The binder covered a surface of helix faces and loops rich in glycine, serine and threonine, dotted with hydrophobic and charged side chains. This surface belonged to a tripartite tricarboxylate transporter substrate binding protein from Actinomycetes. None of the binders was made or assayed; all structures and outcomes were computed.

Target sequence: MNGDGVPNSTQVVVHTGPGGGSDVFARQVTKLMQTDGVISDAWPVRNQTEGSSIGAMSYLKSRKGKVDTIAAVTPTWLVTPLTLQGSAVSITDLQPIAALLVEPEVIAVRADSGYNTIKDFIADAKSKPDQLVQVGGSITATDSLTGKALQAKTGAQWKYLSFSDSAQRIGALLRNDAQMMIGASTDFVDQVKLGAIKVLATVDDRPVATFPKLTSMKAQGLDVGPLPEEFRGFVGPPDMPKEAVDYYQGVFEKLVHAPGWDDFVDENGSVTNFLGPDEFGPFLEKQNESLKVLVDSIGLGQE

The starting minibinder, 68 residues long and the first lead: MKYDSGKTISRRELRQAVKDIKADYGVPAVAADIFRDDNGRPYAVVYEDNPGDDDAQVFVIYYLSDEE

Here is the predicted structure of the unmutated complex.
């Protein structure tokens, strides 16, 4: 560490390869910061892809006390370690730096499905146990976990069809291989405009600019309690010096007020949700606790 | 569940599990990477080898025995 604990260089660890969501996010954020003069030199991105998020977390833990290493963090960093009790890594081992945004999710169906509300889908699913299908991403992703929480709360039972690619998920919905999909609002814009898909609700209470008239599940009378949020933020290694944490907090606080930030957020269907380390730490702890209960209750974890 | 996380298996069984999971899920690639818990006990994360996906699917996590 050179100087007064202020980093003289920075690398950004991501758990995806080039072109993955965290990789693109980190590169776009770094470019915005450089363009707007928040940082002078671009921060190189390090792709640490082994073990889903576990390899990136293990690498970051190995950087204990260092000031030159931070990582882009997503809910995957919480869920993956929760599937194995006694994992050497946990989000609570890492230094919170900042949350920057959330990516709100919406619930979508075919336009010709006859469903007008999320409760219409739930009622049909209850009448046809294990016959309707939700399509989405990984069984550990927020869309899958939200669907499982809905099933647990309502007593409805449906199947899950997983594709790693959003276009394949949309295709499955259009072919009626699945009857419901939870995803980012931007996944559905084109098909809603064409009249092939309609959106029924937002998952949480945050407004979605893409669908400004859309009400939440809760506003429609379906309150399933706390759900995982699709957030993006940054963490550092264990024992990062306070001066370095303060430096990065200041950098990211400037970023979310930079001229290009609002356009970046709007283009990605995201919502700004800046939390400095004192707020992001408790946020991560609450998310981790809620996710552990959900993972355990649906058989993804041990025990 | 056919693939029970937390189970202890041999490295030979891990190699077979990777093949079985790939076939069962019909995915183009499955990886297994080995890590150690806080007690030094090895475990394998078996997952969809899709580095372009933030949420690449984790199929199962196994502890590894010392035996072959």
């Amino acid at each position: 560490m050179n100087g007064d604990g202020v980093p003289n260089s920075t690398q950004v660890v991501v758990h995806t390869g080039p072109g993955g969501g965290s990789d693109v996010f980190a590169r776009q954020v770094t470019k915005l910061m450089q363009t707007d003069g928040v940082i002078s030199d671009a921060w190189p991105v390090r792709n640490q892809t082994e073990g889903s998020s576990i390899g990136a977390m293990s690498y970051l833990k190995s950087r204990k006390g260092k000031v030159d290493t931070i990582a882009a963090v997503t809910p995957t960093w919480l869920v993956t370690p929760l599937t194995l009790q006694g994992s050497a890594v946990s989000i609570t081992d890492l230094q919170p730096i900042a949350a920057l945004l959330v990516e709100p999710e919406v619930i979508a169906v075919r336009a010709d499905s006859g469903y007008n509300t999320i409760k219409d889908f739930i009622a049909d699913a209850k009448s046809k146990p294990d016959q309707l299908v939700q399509v989405g991403g990984s069984i550990t992703a927020t869309d899958s976990l939200t669907g499982k929480a809905l099933q647990a709360k309502t007593g409805a039972q449906w199947k899950y069809l997983s594709f790693s690619d959003s276009a394949q998920r949309i295709g499955a919905l259009l072919r009626n291989d699945a009857q419901m999909m939870i995803g980012a609002s931007t996944d559905f814009v084109d098909q809603v405009k064409l009249g092939a898909i309609k959106v029924l609700a937002t998952v949480d209470d945050r407004p979605v600019a893409t669908f400004p008239k859309l009400t939440s599940m809760k506003a429609q009378g379906l309150d399933v309690g706390p759900l995982p949020e699709e957030f993006r933020g940054f963490v550092g290694p264990p024992d990062m010096p306070k001066e370095a944490v303060d430096y990065y907090q200041g950098v990211f606080e400037k970023l979310v007020h930079a001229p290009g930030w609002d356009d970046f957020v709007d283009e990605n269907g995201s919502v700004t949700n800046f939390l400095g380390p004192d707020e992001f730490g408790p946020f991560l702890e609450k998310q981790n606790e809620s996710l552990k209960v959900l993972v355990d209750s649906i058989g993804l974890g041990q025990e | 569940m056919k693939y029970d996380s937390g189970k202890t298996i041999s490295r030979r069984e891990l190699r077979q599990a990777v093949k079985d999971i790939k076939a069962d899920y019909g995915v183009p690639a499955v990886a297994a990477d080995i890590f150690r818990d806080d007690n030094g006990r090895p475990y394998a994360v078996v997952y969809e080898d899709n580095p372009g996906d933030d949420d690449a699917q984790v199929f199962v996590i196994y502890y590894l025995s010392d035996e072959e």

The first design changed binder tyrosine 47 to aspartate and came out behind the start in the prediction. From the second strand, Tyr47 had rested against target Glu50, Gly51 and Ser52 and hydrogen-bonded to the Gly51 backbone. The variant could not be placed reliably, perhaps because it lost the ring and brought a negative charge near Glu50.

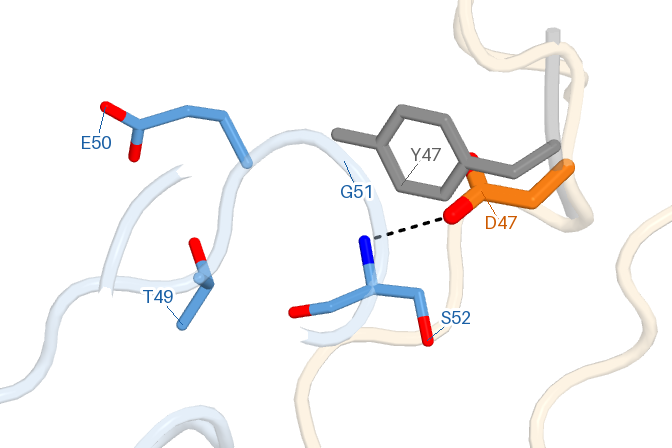
Tyrosine 47 to aspartate, with the old side chain gray, the new one orange, and target Glu50, Gly51 and Ser52 blue. Only one of the repeated predictions is pictured each time, with dashes for its possible hydrogen bonds; only those that persist from model to model count as bonds in the text.

Mutating glutamine 57 to tyrosine also fell behind the current lead in the prediction. This loop glutamine had leaned on target Ser138 and Ile139. No dependable bound arrangement emerged with tyrosine, so its bulk was only a possible cause.

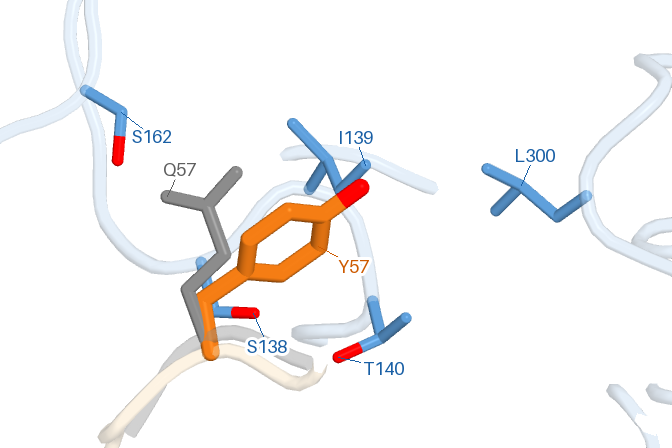
Glutamine 57 to tyrosine, overlaid on the earlier pose beside target Ser138, Ile139 and Thr140.

Changing glutamine 57 to histidine came out about level, and the lead stood. His57 kept target Ile139 but not Ser138, while binder Val58 gained contact with target Leu84. Another polar side chain of moderate size seemed acceptable here.

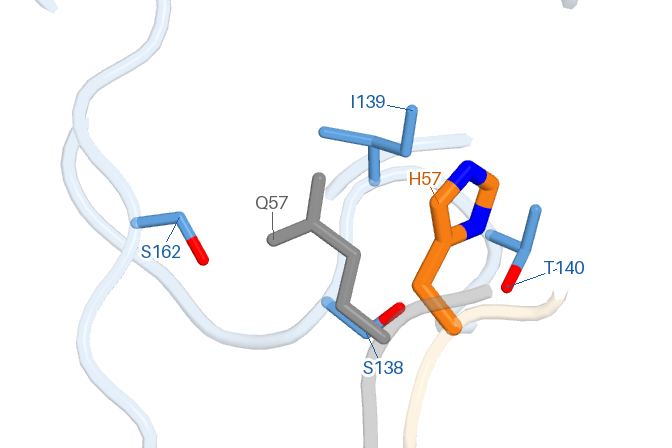
Glutamine 57 to histidine, near target Ser138 and Ile139.

With valine 58 mutated to tyrosine, the design trailed in the prediction. The loop valine had sat against target Thr80, whereas tyrosine reached Thr83 and Thr140, and binder Asp53 picked up target Ser164. These new contacts apparently did not make up for the fit of the smaller residue.

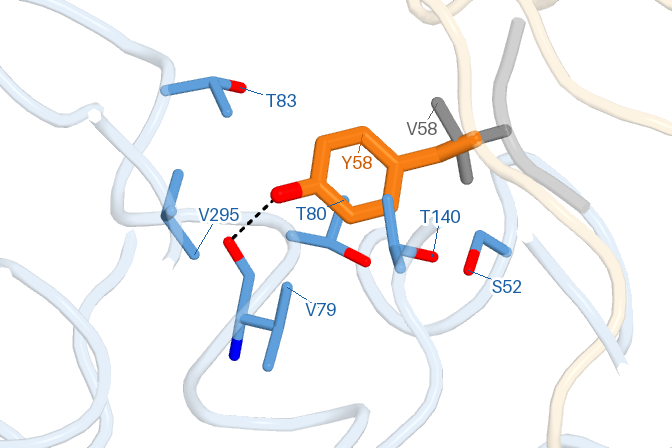
Valine 58 to tyrosine, among target Thr80, Thr83 and Thr140.

The mutation of aspartate 54 to tyrosine came out behind. In its loop, Asp54 had formed a salt bridge with target Arg232, hydrogen-bonded to the side chain and backbone of Ser22, and nestled against Thr16 and Gly21, while its own backbone bonded to target His15 and Thr76. Tyrosine merely lay against target Gly20, Gly21 and Ser164, and binder Asp55 lost its hold on target Ser138 and Ala141. A large neutral ring probably could not sustain this polar network.

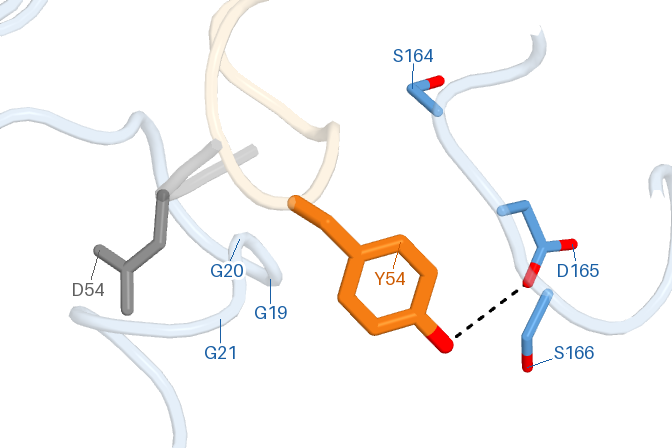
Aspartate 54 to tyrosine near target Gly20, Gly21 and Ser164, with the old binder overlaid on the new pose.

Changing valine 45 to histidine left the design far behind in the prediction. Val45, on the second strand, had fitted against target Gly51 and Ile54. The variant had no trustworthy placement, but a larger, polar ring plausibly suited this nonpolar spot poorly.

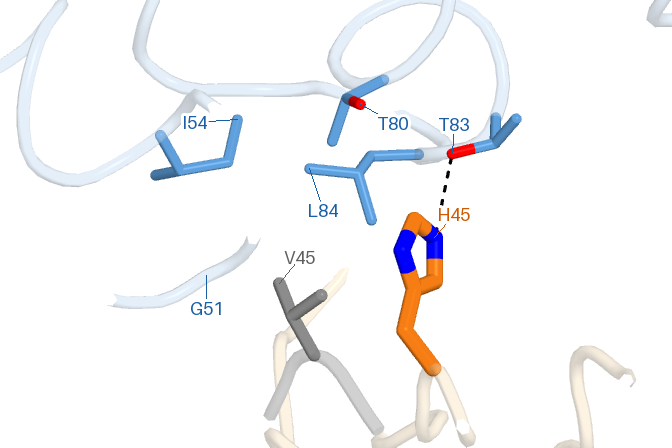
Valine 45 to histidine, near target Gly51, Ile54 and Leu84.

The design carrying glutamine 57 to leucine finished behind the current lead. Leucine might have seemed a natural partner for target Ile139, yet the glutamine's contacts with that residue and Ser138 gave way to an uncertain complex. Lost polarity may have mattered.

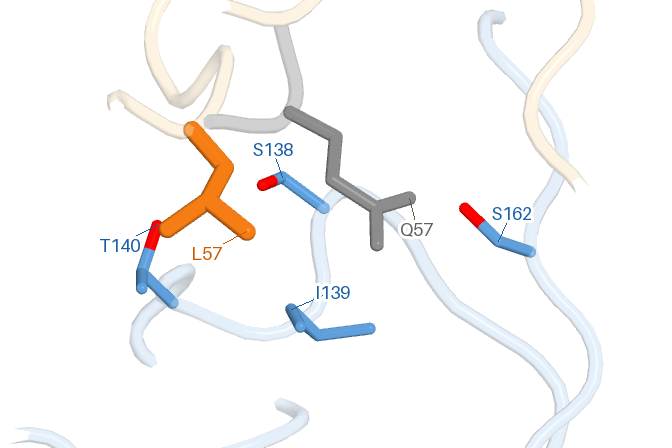
Glutamine 57 to leucine, beside target Ser138 and Ile139.

Mutating aspartate 54 to threonine also came out behind, with no reliable bound structure. Threonine could offer a hydroxyl to target Ser22 but no charge to Arg232, a likely reason for the setback.

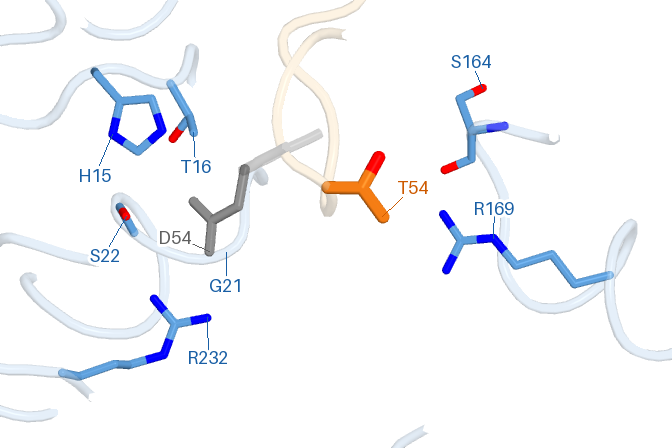
Aspartate 54 to threonine, overlaid on the earlier pose among target His15, Ser22 and Arg232.

The mutation of aspartate 33 to tyrosine came out far ahead in the prediction, and this design became the current lead. On the first strand, Asp33 had touched target Glu50 and hydrogen-bonded to the Gly51 backbone. Tyr33 kept only the Glu50 contact, but replacing an acid beside another acid probably relieved repulsion and offered a broader packing surface.

The binder also shifted. Its Ser5 met target Gln85, its Asp53 met Ser164, and its Phe35 exchanged Glu50 and Ile54 for Ser58, while its Asp54 backbone lost the bond to Thr76. The gain may therefore have come partly from the new seating.

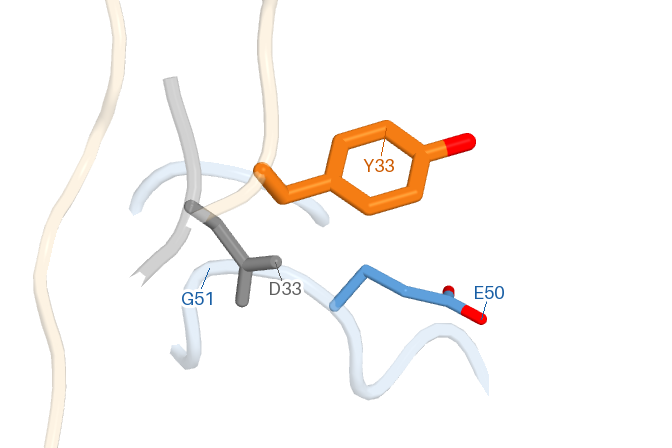
Aspartate 33 to tyrosine, beside target Glu50 and Gly51.

On this Tyr33 background, changing aspartate 54 to histidine dropped the design far behind. His54 retained only the contact with target Thr16. Losing the Arg232 salt bridge and the hydrogen bonds to His15 and Ser22 again suggested that the site favored a compact carboxylate.

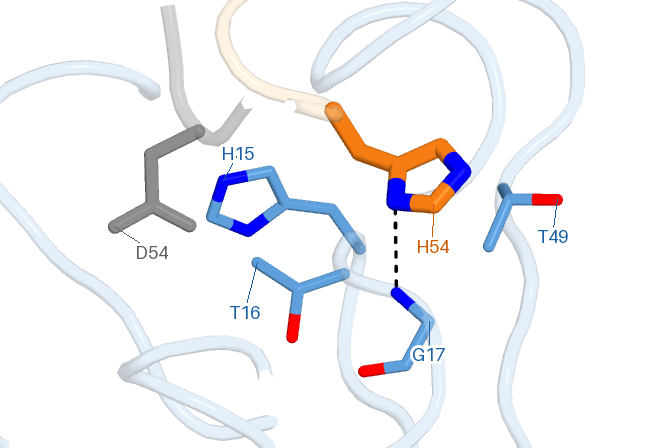
Aspartate 54 to histidine near target His15, Thr16 and Gly17, with the old binder overlaid on the new pose.

Mutating aspartate 53 to serine gave a near tie in the prediction and was not kept. Asp53 had lain against target Ser164, whereas serine only grazed target Thr16, which binder Asp54 ceased to touch. The charge at position 53 appeared dispensable, unlike its neighbor's.

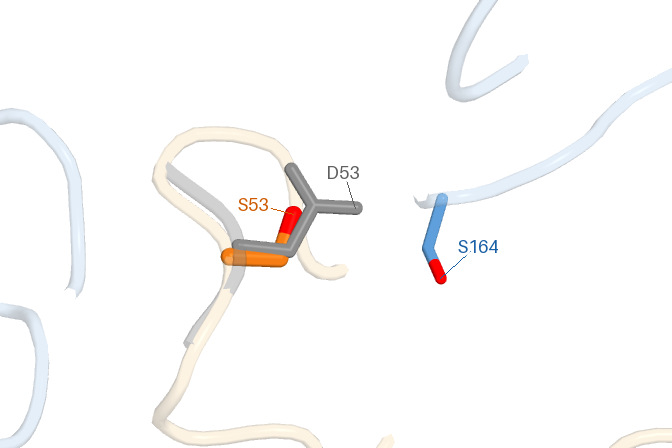
Aspartate 53 to serine, beside target Ser164.

The design with aspartate 54 changed to serine came out behind the current lead. Ser54 made no lasting contact in place of the bonds to target His15, Ser22 and Arg232. Being small and polar was apparently insufficient without the negative charge.

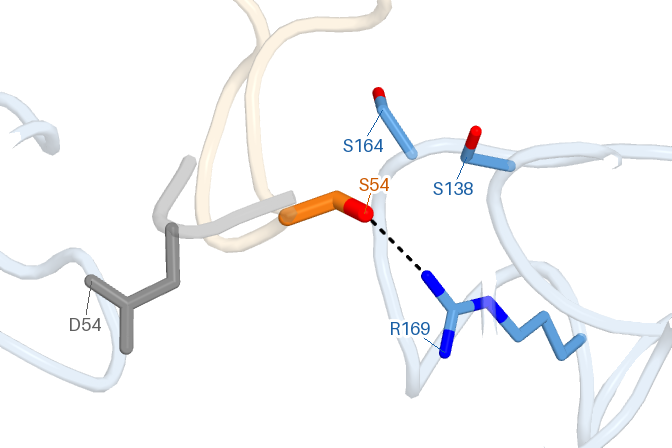
Aspartate 54 to serine near target Ser138, Ser164 and Arg169, with the old binder overlaid on the new pose.

Changing aspartate 4 to glutamate left the prediction about even, and the lead was retained. Neither residue engaged the target steadily from this loop. Binder Asp53 lost its contact with target Ser164, at no evident cost.

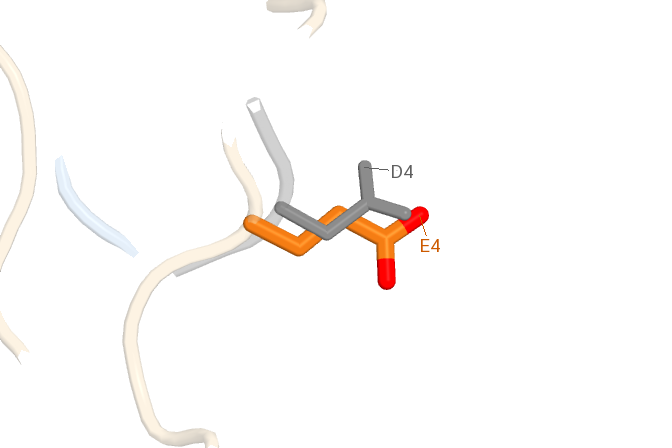
Aspartate 4 to glutamate, with no target residue close enough to draw.

Mutating methionine 1 to valine put the design ahead in the prediction, and Val1 joined Tyr33 in the current lead. Met1 had only brushed target Thr83, Gly299, Leu300 and Gly301, and valine had no stable contact at all. Nearby, however, binder Ser5 and the backbone of Gly6 gained hydrogen bonds to the backbone of target Gln85. The benefit seemed indirect, with the shorter side chain perhaps letting the terminal loop settle.

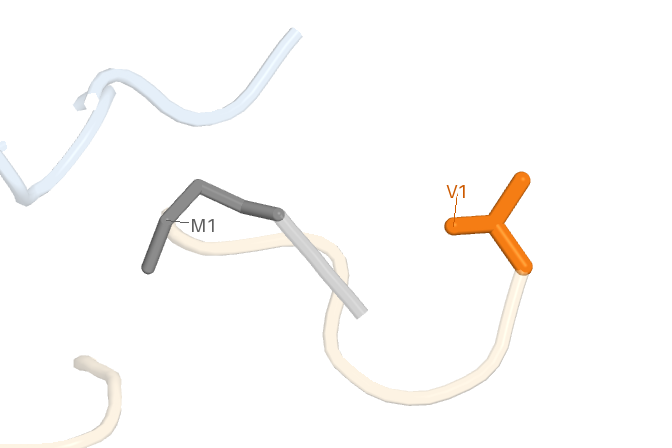
Methionine 1 to valine, with the old binder overlaid on the new pose and no target residue close enough to draw.

Glutamine 57 to tyrosine, tried again on this lead, came out far behind. The ring touched target Thr140 as well as the glutamine's partner, Ile139. Elsewhere, hydrogen bonds from binder Ser5 to target Gln85 and from binder Asn50 to target Ser164 vanished, and binder Ile61 moved from target Gly86 to Leu84. Accommodating the ring may have disturbed distant parts of the interface.

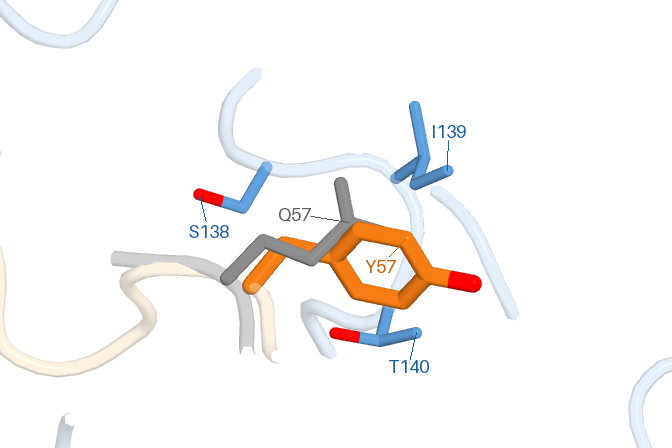
Glutamine 57 to tyrosine, beside target Ser138, Ile139 and Thr140.

Changing glutamine 57 to methionine lagged behind in the prediction. Methionine preserved the contact with target Ile139, and binder Tyr47 gained target Ser52, but binder Ser5 and Gly6 lost their hydrogen bonds to target Gln85. As with leucine, a more hydrophobic residue seemed a poor substitute here.

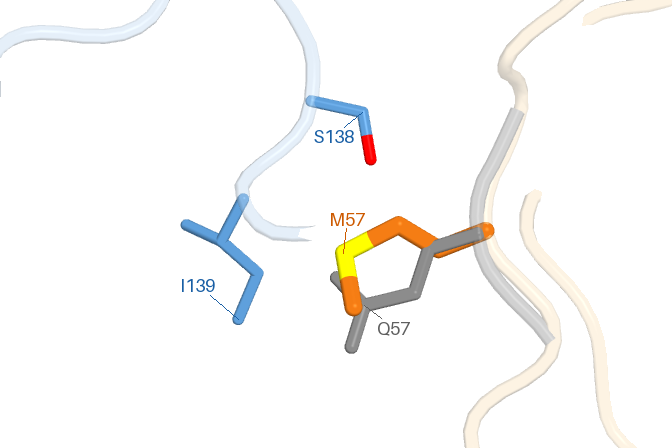
Glutamine 57 to methionine, beside target Ser138 and Ile139.

The mutation of phenylalanine 35 to leucine came out ahead and was kept. From the first strand, Phe35 had covered target Gly51, Gly55 and Ser58. Leu35 held on to Ser58 and reached Ile54 on the same target helix, while binder Tyr33 gained target Gly51. The smaller, branched side chain probably fitted the helix better and left room for the neighboring tyrosine.

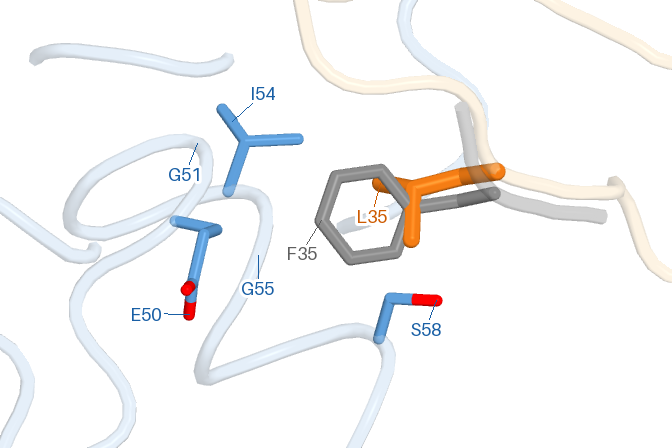
Phenylalanine 35 to leucine, against target Gly51, Ile54, Gly55 and Ser58.

The best design overall combined methionine 1 to valine, aspartate 33 to tyrosine and phenylalanine 35 to leucine. It came out far ahead of the start in the prediction, with a confidently modelled interface.

Final sequence: VKYDSGKTISRRELRQAVKDIKADYGVPAVAAYILRDDNGRPYAVVYEDNPGDDDAQVFVIYYLSDEE

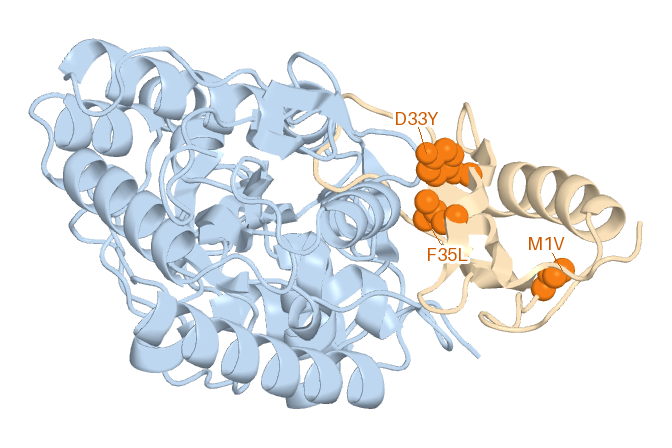
The final complex, with the target pale blue, the binder pale orange and the mutated side chains Val1, Tyr33 and Leu35 as orange spheres.

Taken together, the predictions favored uncharged packing residues on the binder's strands, facing the target stretch from Glu50 to Ser58: tyrosines at 33 and 47, leucine at 35 and valine at 45. In the binder's loop they favored aspartate at 54, paired with target Arg232 and Ser22, a moderately sized polar residue such as glutamine or histidine at 57, and a compact valine at 58. Valine was preferred to methionine at position 1, apparently helping Ser5 and Gly6 bond to target Gln85. Binder Asp38 formed a salt bridge with target Lys61, though its worth was never probed, and positions 4 and 53 tolerated the mutations tried. The predictions argued against aspartate at 33 or 47 near target Glu50, histidine at 45, tyrosine at 58, bulky or hydrophobic residues at 57, and giving up the carboxylate at 54.